Mutations in a nanobody modelled against a diguanylate cyclase

The surface covered by the nanobody lay toward the C-terminal end of the target, a diguanylate cyclase sequence from Hyphomicrobiales, and consisted of extended strand flanked by helices. All structures and effects on binding described here were computed, and none was measured.

Target sequence: MAEILEALWSGRDGIDAGAAMLMCDIDDFKSLNDHLGHAEGDRCLATVAGVIAESVRRDFEHVARFGGEEFLVLLPSAEGSYAMAVAERVRLSVERAALPNPGSYGGGCVTVSIGVAVRTPGDRDVSHEELQRRADAALYQAKQSGRNRVALYGLRVT

Starting nanobody sequence: QVQLVESGGGLVQAGGSLRLSCAASGRTFSSNTLGWFRQAPGKEREIVGAIFELINSTYYADSVRGRVTISRDYAQNTVYLQMNSLKPEDTAVYYCAAGGFLIIGRPPNVDDMAYWGQGTQVTVSS

The two are predicted to dock like this:
């Protein structure tokens, strides 16, 4: 992931292409581990990783595990509508897998919350670190709004 | 740092029309989420409509659907709310809002917005 980010942001040809980042986090994952044990938690992580990988274009779009239950998705050149469609596809696919989580706040199945941030072409002052921070802020808002949903970061600070 | 100033409010008879304006001041205004909210006396501030530029989408509350249009003038850095077929129930202070987040699956609410104007009064007489 880091090498891909550096290549895209440093830009050998100087073209400022847009990009989107999705920060995905498994809802109530600590409670899942507490109720079902870490072996089941590891299986959940593997299943969610597989769903995310199947939801992107493997030749252009990148998925990395960012932390314990977090996944970072990079969508080069993605517009906002496309990025939101990918995020919703991930969310729905995880929900439809119907993996048990008896500790779930929302009632018994594994879900994900997703924060989306978009860098439009010409928005040269947004580093990949800043875009990731925006996606993380949107993820936090998705969780505060009731989990199992997608939030888009709506302010482009100049 | 973003400052929003509403204008265009006033007194209008039921059935009439009014156009509200929201101008950004002080610096280049850039927001992908722009909205109008209103607050009637004794009621909570509620969404009227919003533009989500990054996804080319517009939301209108059911109470005003078909009667209002949100638009932008990028050259003047201004957002408009055109209101037609006004009813006494539309009497409220109208606020421009910008920034924040778009949450999929529900209407925009006040907690989704980062910046607010001071408001402009709209009064619709019967």
């Amino acid at each position: 992931m880091a090498e891909i980010l550096e290549a895209l942001w440093s830009g050998r040809d100087g073209i400022d292409a847009g990009a989107a980042m999705l920060m995905c986090d498994i809802d109530d994952f600590k409670s899942l581990n507490d109720h079902l044990g870490h072996a089941e938690g590891d299986r959940c992580l593997a299943t969610v990783a597989g769903v995310i990988a199947e939801s992107v274009r493997r030749d252009f779009e990148h998925v990395a595990r960012f932390g314990g239950e977090e996944f970072l998705v990079l969508l080069p050149s993605a517009e906002g509508s496309y990025a939101m469609a990918v995020a919703e596809r991930v969310r729905l696919s995880v929900e439809r897998a119907a993996l048990p989580n008896p500790g779930s706040y929302g009632g018994g199945c594994v879900t994900v919350s997703i924060g989306v941030a978009v860098r439009t072409p010409g928005d040269r002052d947004v580093s990949h670190e800043e875009l990731q921070r925006r996606a993380d802020a949107a993820l936090y808002q998705a969780k505060q709004s009731g989990r199992n949903r997608v939030a888009l970061y709506g302010l482009r600070v100049t | 740092q973003v400052q929003l100033v509403e204008s265009g409010g006033g007194l209008v008879q039921a059935g009439g029309s009014l156009r509200l304006s929201c101008a950004a001041s002080g610096r280049t205004f850039s927001s992908n989420t722009l909205g109008w909210f209103r607050q009637a006396p004794g009621k909570e501030r509620e969404i009227v409509g919003a533009i989500f530029e990054l996804i080319n989408s517009t939301y209108y509350a059911d109470s005003v659907r078909g009667r209002v249009t949100i638009s932008r003038d990028y050259a003047q850095n201004t957002v408009y709310l055109q209101m037609n077929s006004l009813k006494p129930e539309d009497t409220a202070v109208y606020y421009c809002a910008a920034g924040g987040f778009l949450i999929i699956g529900r209407p925009p609410n006040v907690d989704d917005m980062a910046y607010w104007g001071q408001g402009t009064q709209v009064t619709v007489s019967s």

Residues were numbered sequentially along each chain, without an antibody numbering scheme. In the starting model, CDR3 ran alongside target residues Val150 to Gly154, CDR1 met the same strand further along, and CDR2 reached the helix carrying target Ser81 and Met84. Each mutant was made from the running best, initially the starting nanobody, and compared with it.

The first mutation was Phe101 to Lys in CDR3, and predicted binding deteriorated sharply. The phenylalanine had rested against target Ala137, Ala138, Gln141 and Tyr153, whereas the mutant could not be placed reliably on the target. A flexible, charged lysine was probably a poor substitute for an aromatic ring on this largely nonpolar patch between helix and strand.

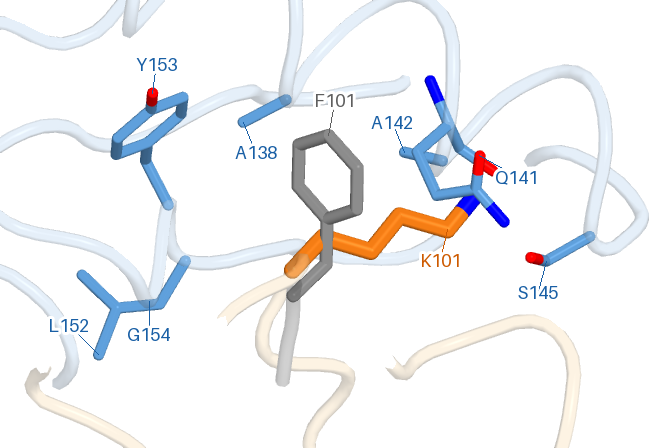
Phe101 to Lys, overlaid on the earlier pose near target Ala138, Gln141 and Tyr153, with the old side chain gray, the new one orange and target residues blue. Dashes in these pictures mark polar contacts in a single prediction; the text follows the consensus of the predictions, so the two can differ.

When Ile103 to Pro was introduced into CDR3, predicted affinity fell steeply. The isoleucine had lain against target Gln141, Arg149 and Ala151, and the mutant had no dependable binding position. Proline may have both shortened the side chain's reach and distorted a segment whose neighboring residues hydrogen-bonded to the target strand.

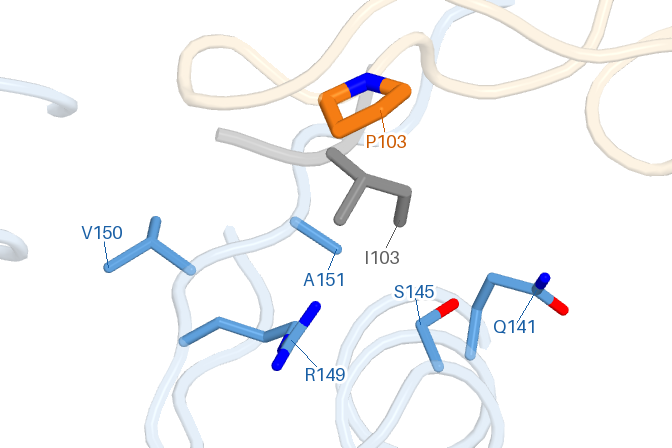
Ile103 to Pro, overlaid on the earlier pose near target Gln141, Arg149 and Ala151.

With Leu102 to Pro in CDR3, modelled engagement of the target weakened greatly. The leucine had contacted target Leu152 through both its side chain and a main-chain hydrogen bond, and the mutant's placement was uncertain. Proline lacks an amide hydrogen and restricts the backbone, so it plausibly disrupted the pairing of the strands.

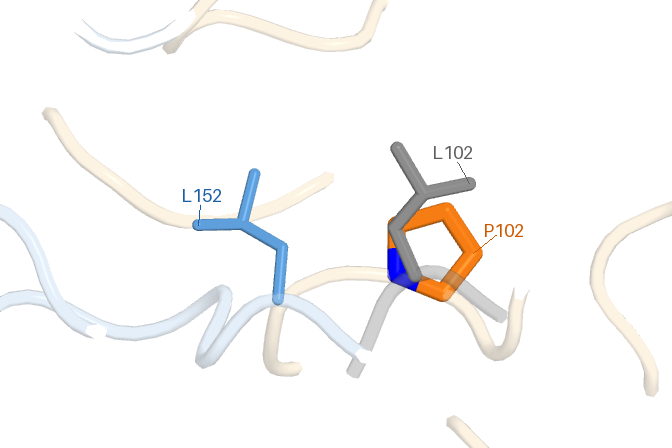
Leu102 to Pro, overlaid on the earlier pose beside target Leu152.

Between the running best and a mutant carrying Ser31 to Leu in CDR1 and Gly100 to Glu in CDR3, the running best was predicted to bind far better. Ser31 had only grazed target Gly154 and Leu155, while Gly100 had shared a main-chain hydrogen bond with Gly154. The mutant yielded no trustworthy arrangement, and this comparison could not assign the loss to either mutation.

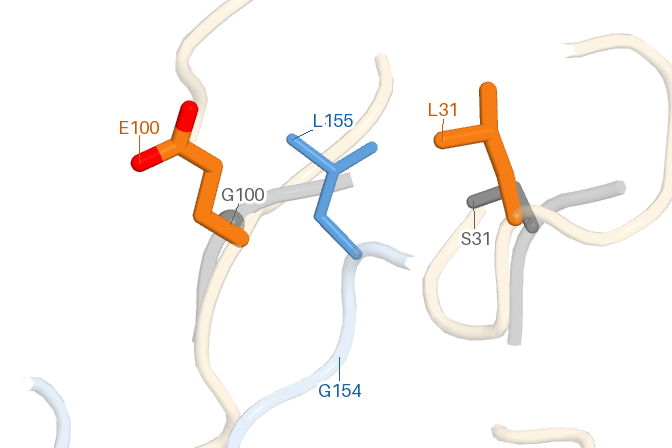
Gly100 to Glu and Ser31 to Leu, with target Gly154 and Leu155.

For Thr33 to Gly in CDR1 together with Ile55 to Phe in CDR2, computed binding deteriorated markedly. Thr33 had hydrogen-bonded to the backbone of target Gly154, and Ile55 had sat against target Gly80, Ser81 and Met84. No convincing complex emerged. Glycine could have loosened CDR1, or the ring could have crowded the helix, but these possibilities were not separated.

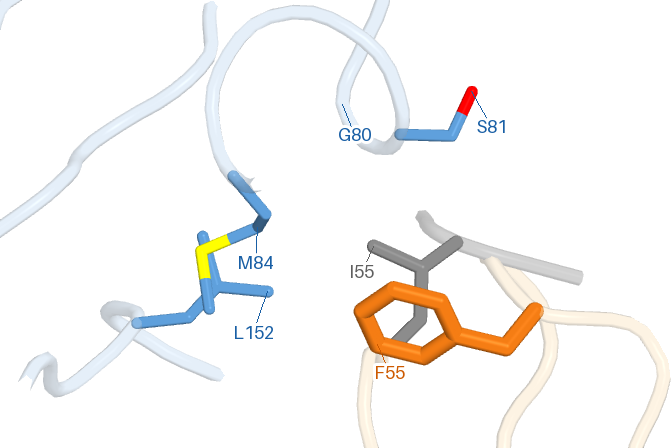
Ile55 to Phe, with target Gly80, Ser81, Met84 and Leu152.

When Arg27 to Lys in CDR1 and Leu54 to Val in CDR2 were introduced, predicted affinity held about level. Arg27 had made no stable contact, and the lysine merely brushed target Val157 and Thr158. The valine retained the leucine's contacts with target Val118 and Leu152. Binder Asn32 gained contact with target Leu155, while binder Ser30 lost its hydrogen bond to target Arg156. The pair was not kept.

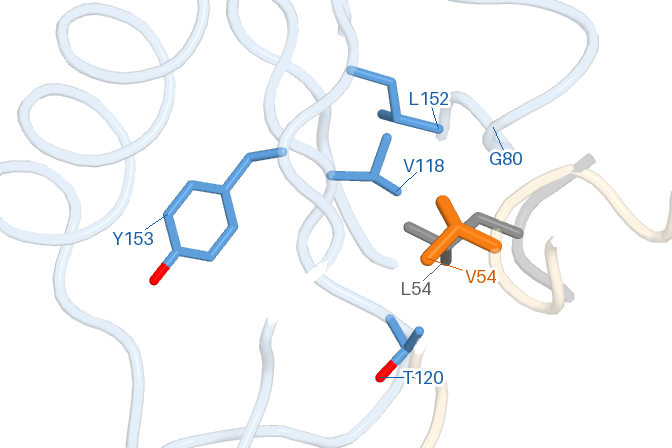
Leu54 to Val, with target Val118 and Leu152.

With Gly100 to Asn, modelled engagement waned. The asparagine preserved the main-chain hydrogen bond to target Gly154 and added no new contact. The contacts therefore did not explain the decline, although a polar side chain that found no partner may have carried a cost.

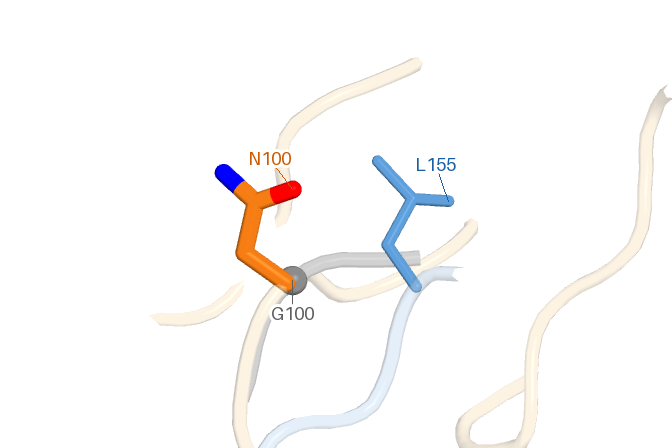
Gly100 to Asn, beside target Leu155.

Of the running best and a mutant with Ser31 to Leu and Leu102 to Trp, the better predicted binder was the running best. Leu31 made only glancing contact with target Arg156. Trp102 kept the main-chain bond to target Leu152, but its side chain lay against target Met84 instead of Leu152. That shift may have been unfavorable, though Leu31, which had also appeared in an earlier weakened mutant, could have been responsible.

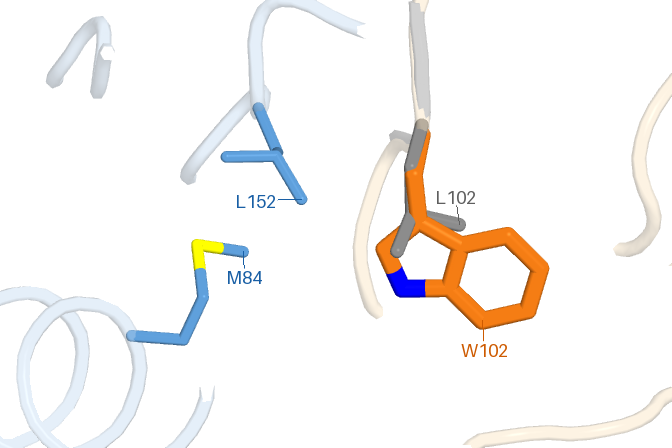
Leu102 to Trp, with target Met84 and Leu152.

For Asp111 to Ser in CDR3, predicted binding remained essentially unchanged. Both residues had only marginal contact with target Gln141, suggesting that the charge at this peripheral position contributed little. The starting nanobody remained the running best.

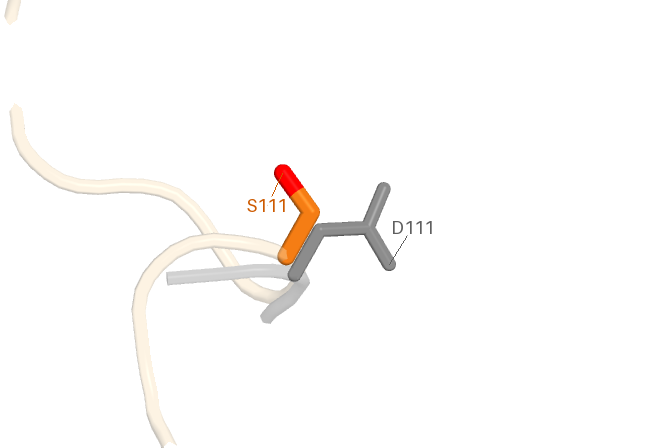
Asp111 to Ser, with no target residue near enough to be drawn.

When Asn32 to Ala and Thr33 to Val were introduced into CDR1, predicted affinity rose. Ala32 kept the main-chain bond to target Gly154 and also nestled against that residue, while Val33 no longer made steady contact. Binder Val2 gained contact with target Val157, although hydrogen bonds from binder Ser30 to target Arg156 and from the binder Ile55 backbone to target Ser81 were lost. Less polar side chains may have let the loop settle more closely, but neither mutation was tested alone. This mutant became the running best.

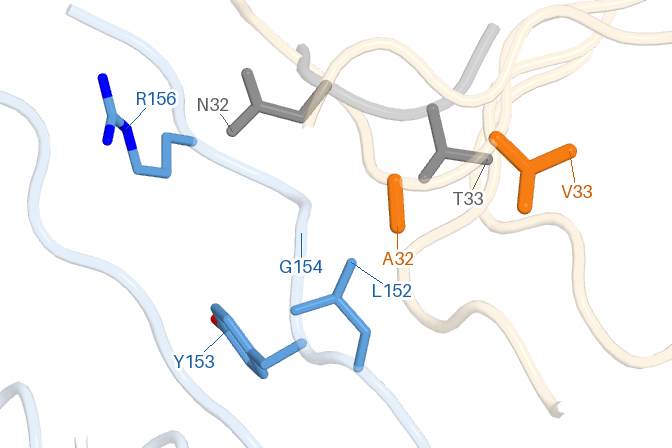
Asn32 to Ala and Thr33 to Val, with target Tyr153, Gly154 and Arg156.

With Thr28 to Tyr in CDR1, modelled engagement stayed about the same. The threonine had hydrogen-bonded through its backbone to target Thr158, whereas the tyrosine leaned on target Arg156 and Val157. Binder Val2 also lost its contact with Val157. The gains and losses appeared to offset each other, and Thr28 was retained.

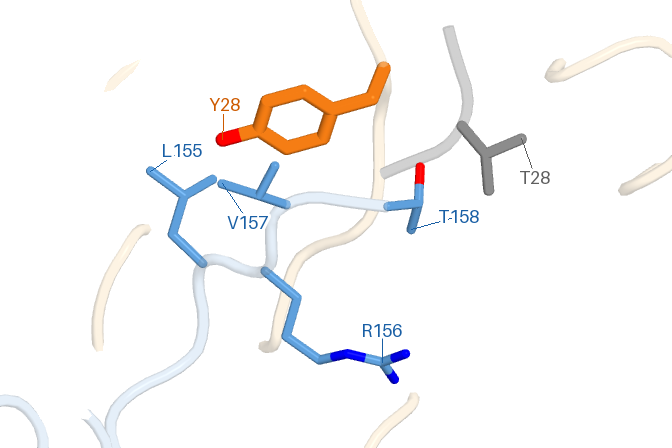
Thr28 to Tyr, with target Arg156, Val157 and Thr158.

Between the running best and its Ile104 to Leu mutant in CDR3, the mutant was the better predicted binder. Both residues lay against target Met84 and Val150 and made a main-chain hydrogen bond with Val150. The contacts thus did not account for the gain, though leucine, which branches further from the backbone, may have fitted this hydrophobic spot more comfortably. The mutation was carried forward.

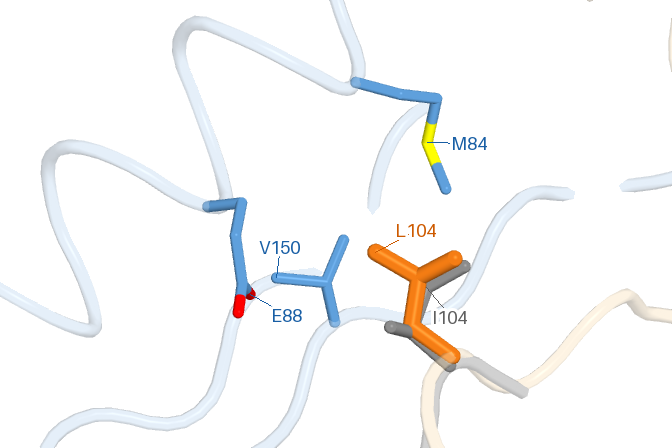
Ile104 to Leu, with target Met84, Glu88 and Val150.

For Gly100 to Glu, now on its own, computed binding improved. The glutamate kept the main-chain bond to target Gly154 and added contact with target Leu155, and binder Thr28 gained a further hydrogen bond to target Thr158. No salt bridge appeared, so the benefit may have come from the longer side chain reaching Leu155, a contact asparagine had not made. The earlier loss with this mutation could have reflected its partner, Leu31, or the different background. The mutant became the running best.

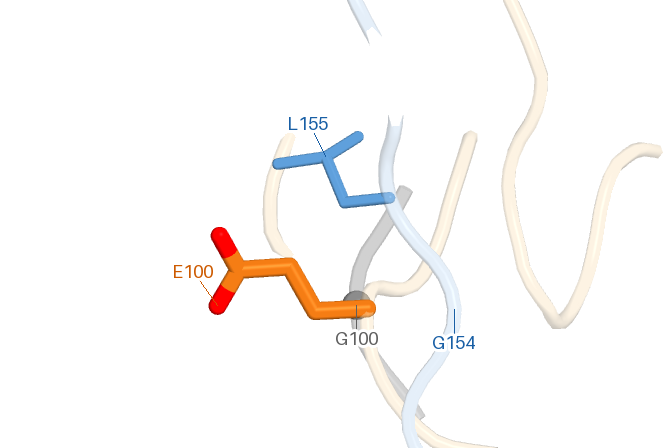
Gly100 to Glu, with target Gly154 and Leu155.

When Ile55 to Asp was introduced, predicted affinity was largely maintained. The isoleucine had contacted target Gly80, Ser81 and Met84, with its backbone bond to Ser81 present again, whereas the aspartate had no lasting contact. CDR1 rearranged, losing hydrogen bonds to target Gly154, Arg156 and Thr158 while gaining a main-chain bond to target Leu155 and contacts with target Tyr153 and Thr158. The helix contact at position 55 thus seemed dispensable, or was compensated. The mutation was not adopted.

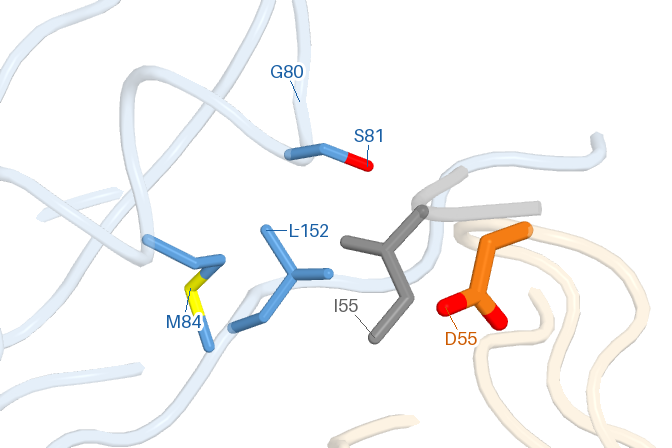
Ile55 to Asp, with target Gly80, Ser81 and Met84.

With Leu54 to Val alone, modelled engagement declined. Leucine had contacted target Leu152, and valine touched both Leu152 and Val118. Binder Phe29 and Ile103 gained contacts with target Leu155 and Ser145, respectively, but binder Thr28 lost a hydrogen bond to target Thr158. These changes offered no clear explanation. Since the same mutation had been neutral alongside Lys27 in the starting nanobody, its effect apparently depended on context.

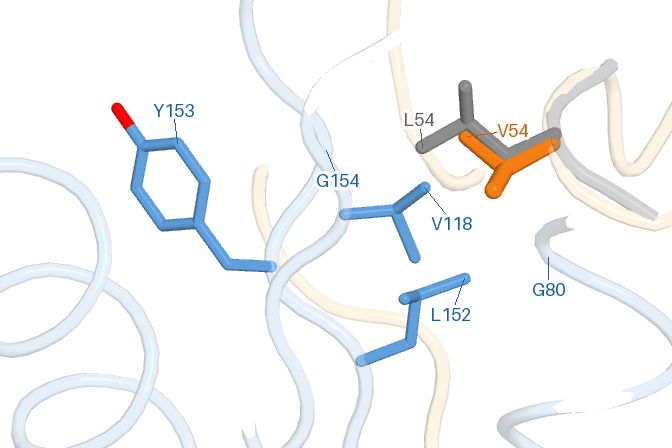
Leu54 to Val, with target Val118, Leu152 and Tyr153.

Of the running best and a mutant combining Ile55 to Leu with Gly99 to Arg in CDR3, the running best was predicted to bind much more strongly. Leu55 kept contact with target Gly80 and Met84 and reached Leu152, but lost its contact and hydrogen bond with Ser81. Gly99 had only skimmed target Gly154, whereas the arginine hydrogen-bonded to target Gln141. Binder Phe29, Ile103 and Leu104 also gained contacts, with target Leu155, Ser145 and Glu88, respectively. The contacts did not explain so large a loss. A bulky arginine in place of glycine may have strained CDR3, but its effect was not isolated.

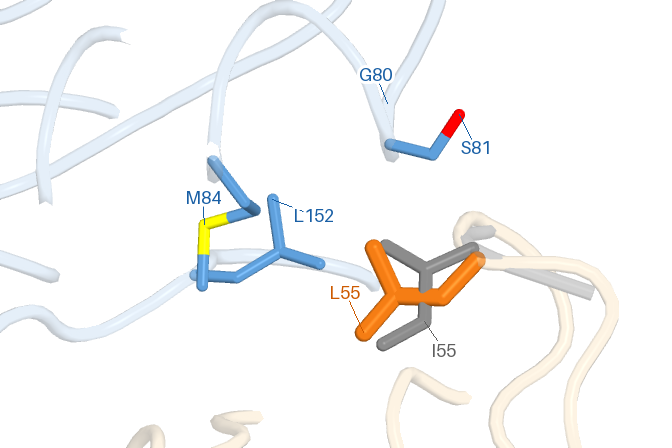
Ile55 to Leu, with target Gly80, Ser81, Met84 and Leu152.

The best design overall carried Asn32 to Ala, Thr33 to Val, Gly100 to Glu and Ile104 to Leu. It was predicted to bind far better than the starting nanobody, and its interface was modelled with confidence.

Final nanobody sequence: QVQLVESGGGLVQAGGSLRLSCAASGRTFSSAVLGWFRQAPGKEREIVGAIFELINSTYYADSVRGRVTISRDYAQNTVYLQMNSLKPEDTAVYYCAAGEFLILGRPPNVDDMAYWGQGTQVTVSS

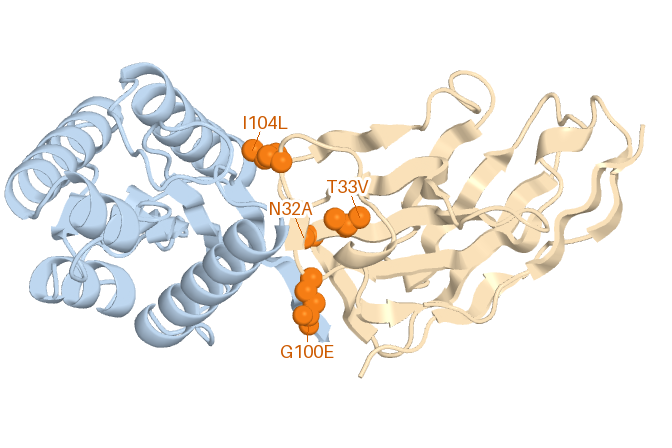
The final complex, with the target pale blue, the binder pale orange and side chains that differ from the start shown as orange spheres.

Taken together, the predictions favored a binder that paired its backbone with the target's terminal strand. Binder positions 104, 102 and 100 hydrogen-bonded to target Val150, Leu152 and Gly154, and CDR1 continued the pairing through Gly154, Arg156 and Thr158. The preferred side chains along this stretch were mostly nonpolar: aromatic Phe101 against target Ala137, Ala138, Gln141 and Tyr153, Leu102 against target Leu152, Ile103 against target Gln141, Arg149 and Ala151, and Leu104 against target Met84 and Val150. Glutamate at position 100, reaching target Leu155, was favored in the improved background, as were Ala32 and Val33 as a pair. Leucine was the safer choice at position 54, while binder positions 28, 55 and 111 each tolerated a substitution.

The predictions disfavored proline at binder positions 102 and 103, lysine at 101 and asparagine at 100. Leu31, Gly33, Phe55, Leu55, Arg99 and Trp102 appeared only in double mutants with weaker predicted binding, so each remained suspect without being individually implicated. Additional contacts did not by themselves signal a better design, and the computed gains all came from mutations at or beside the paired strands.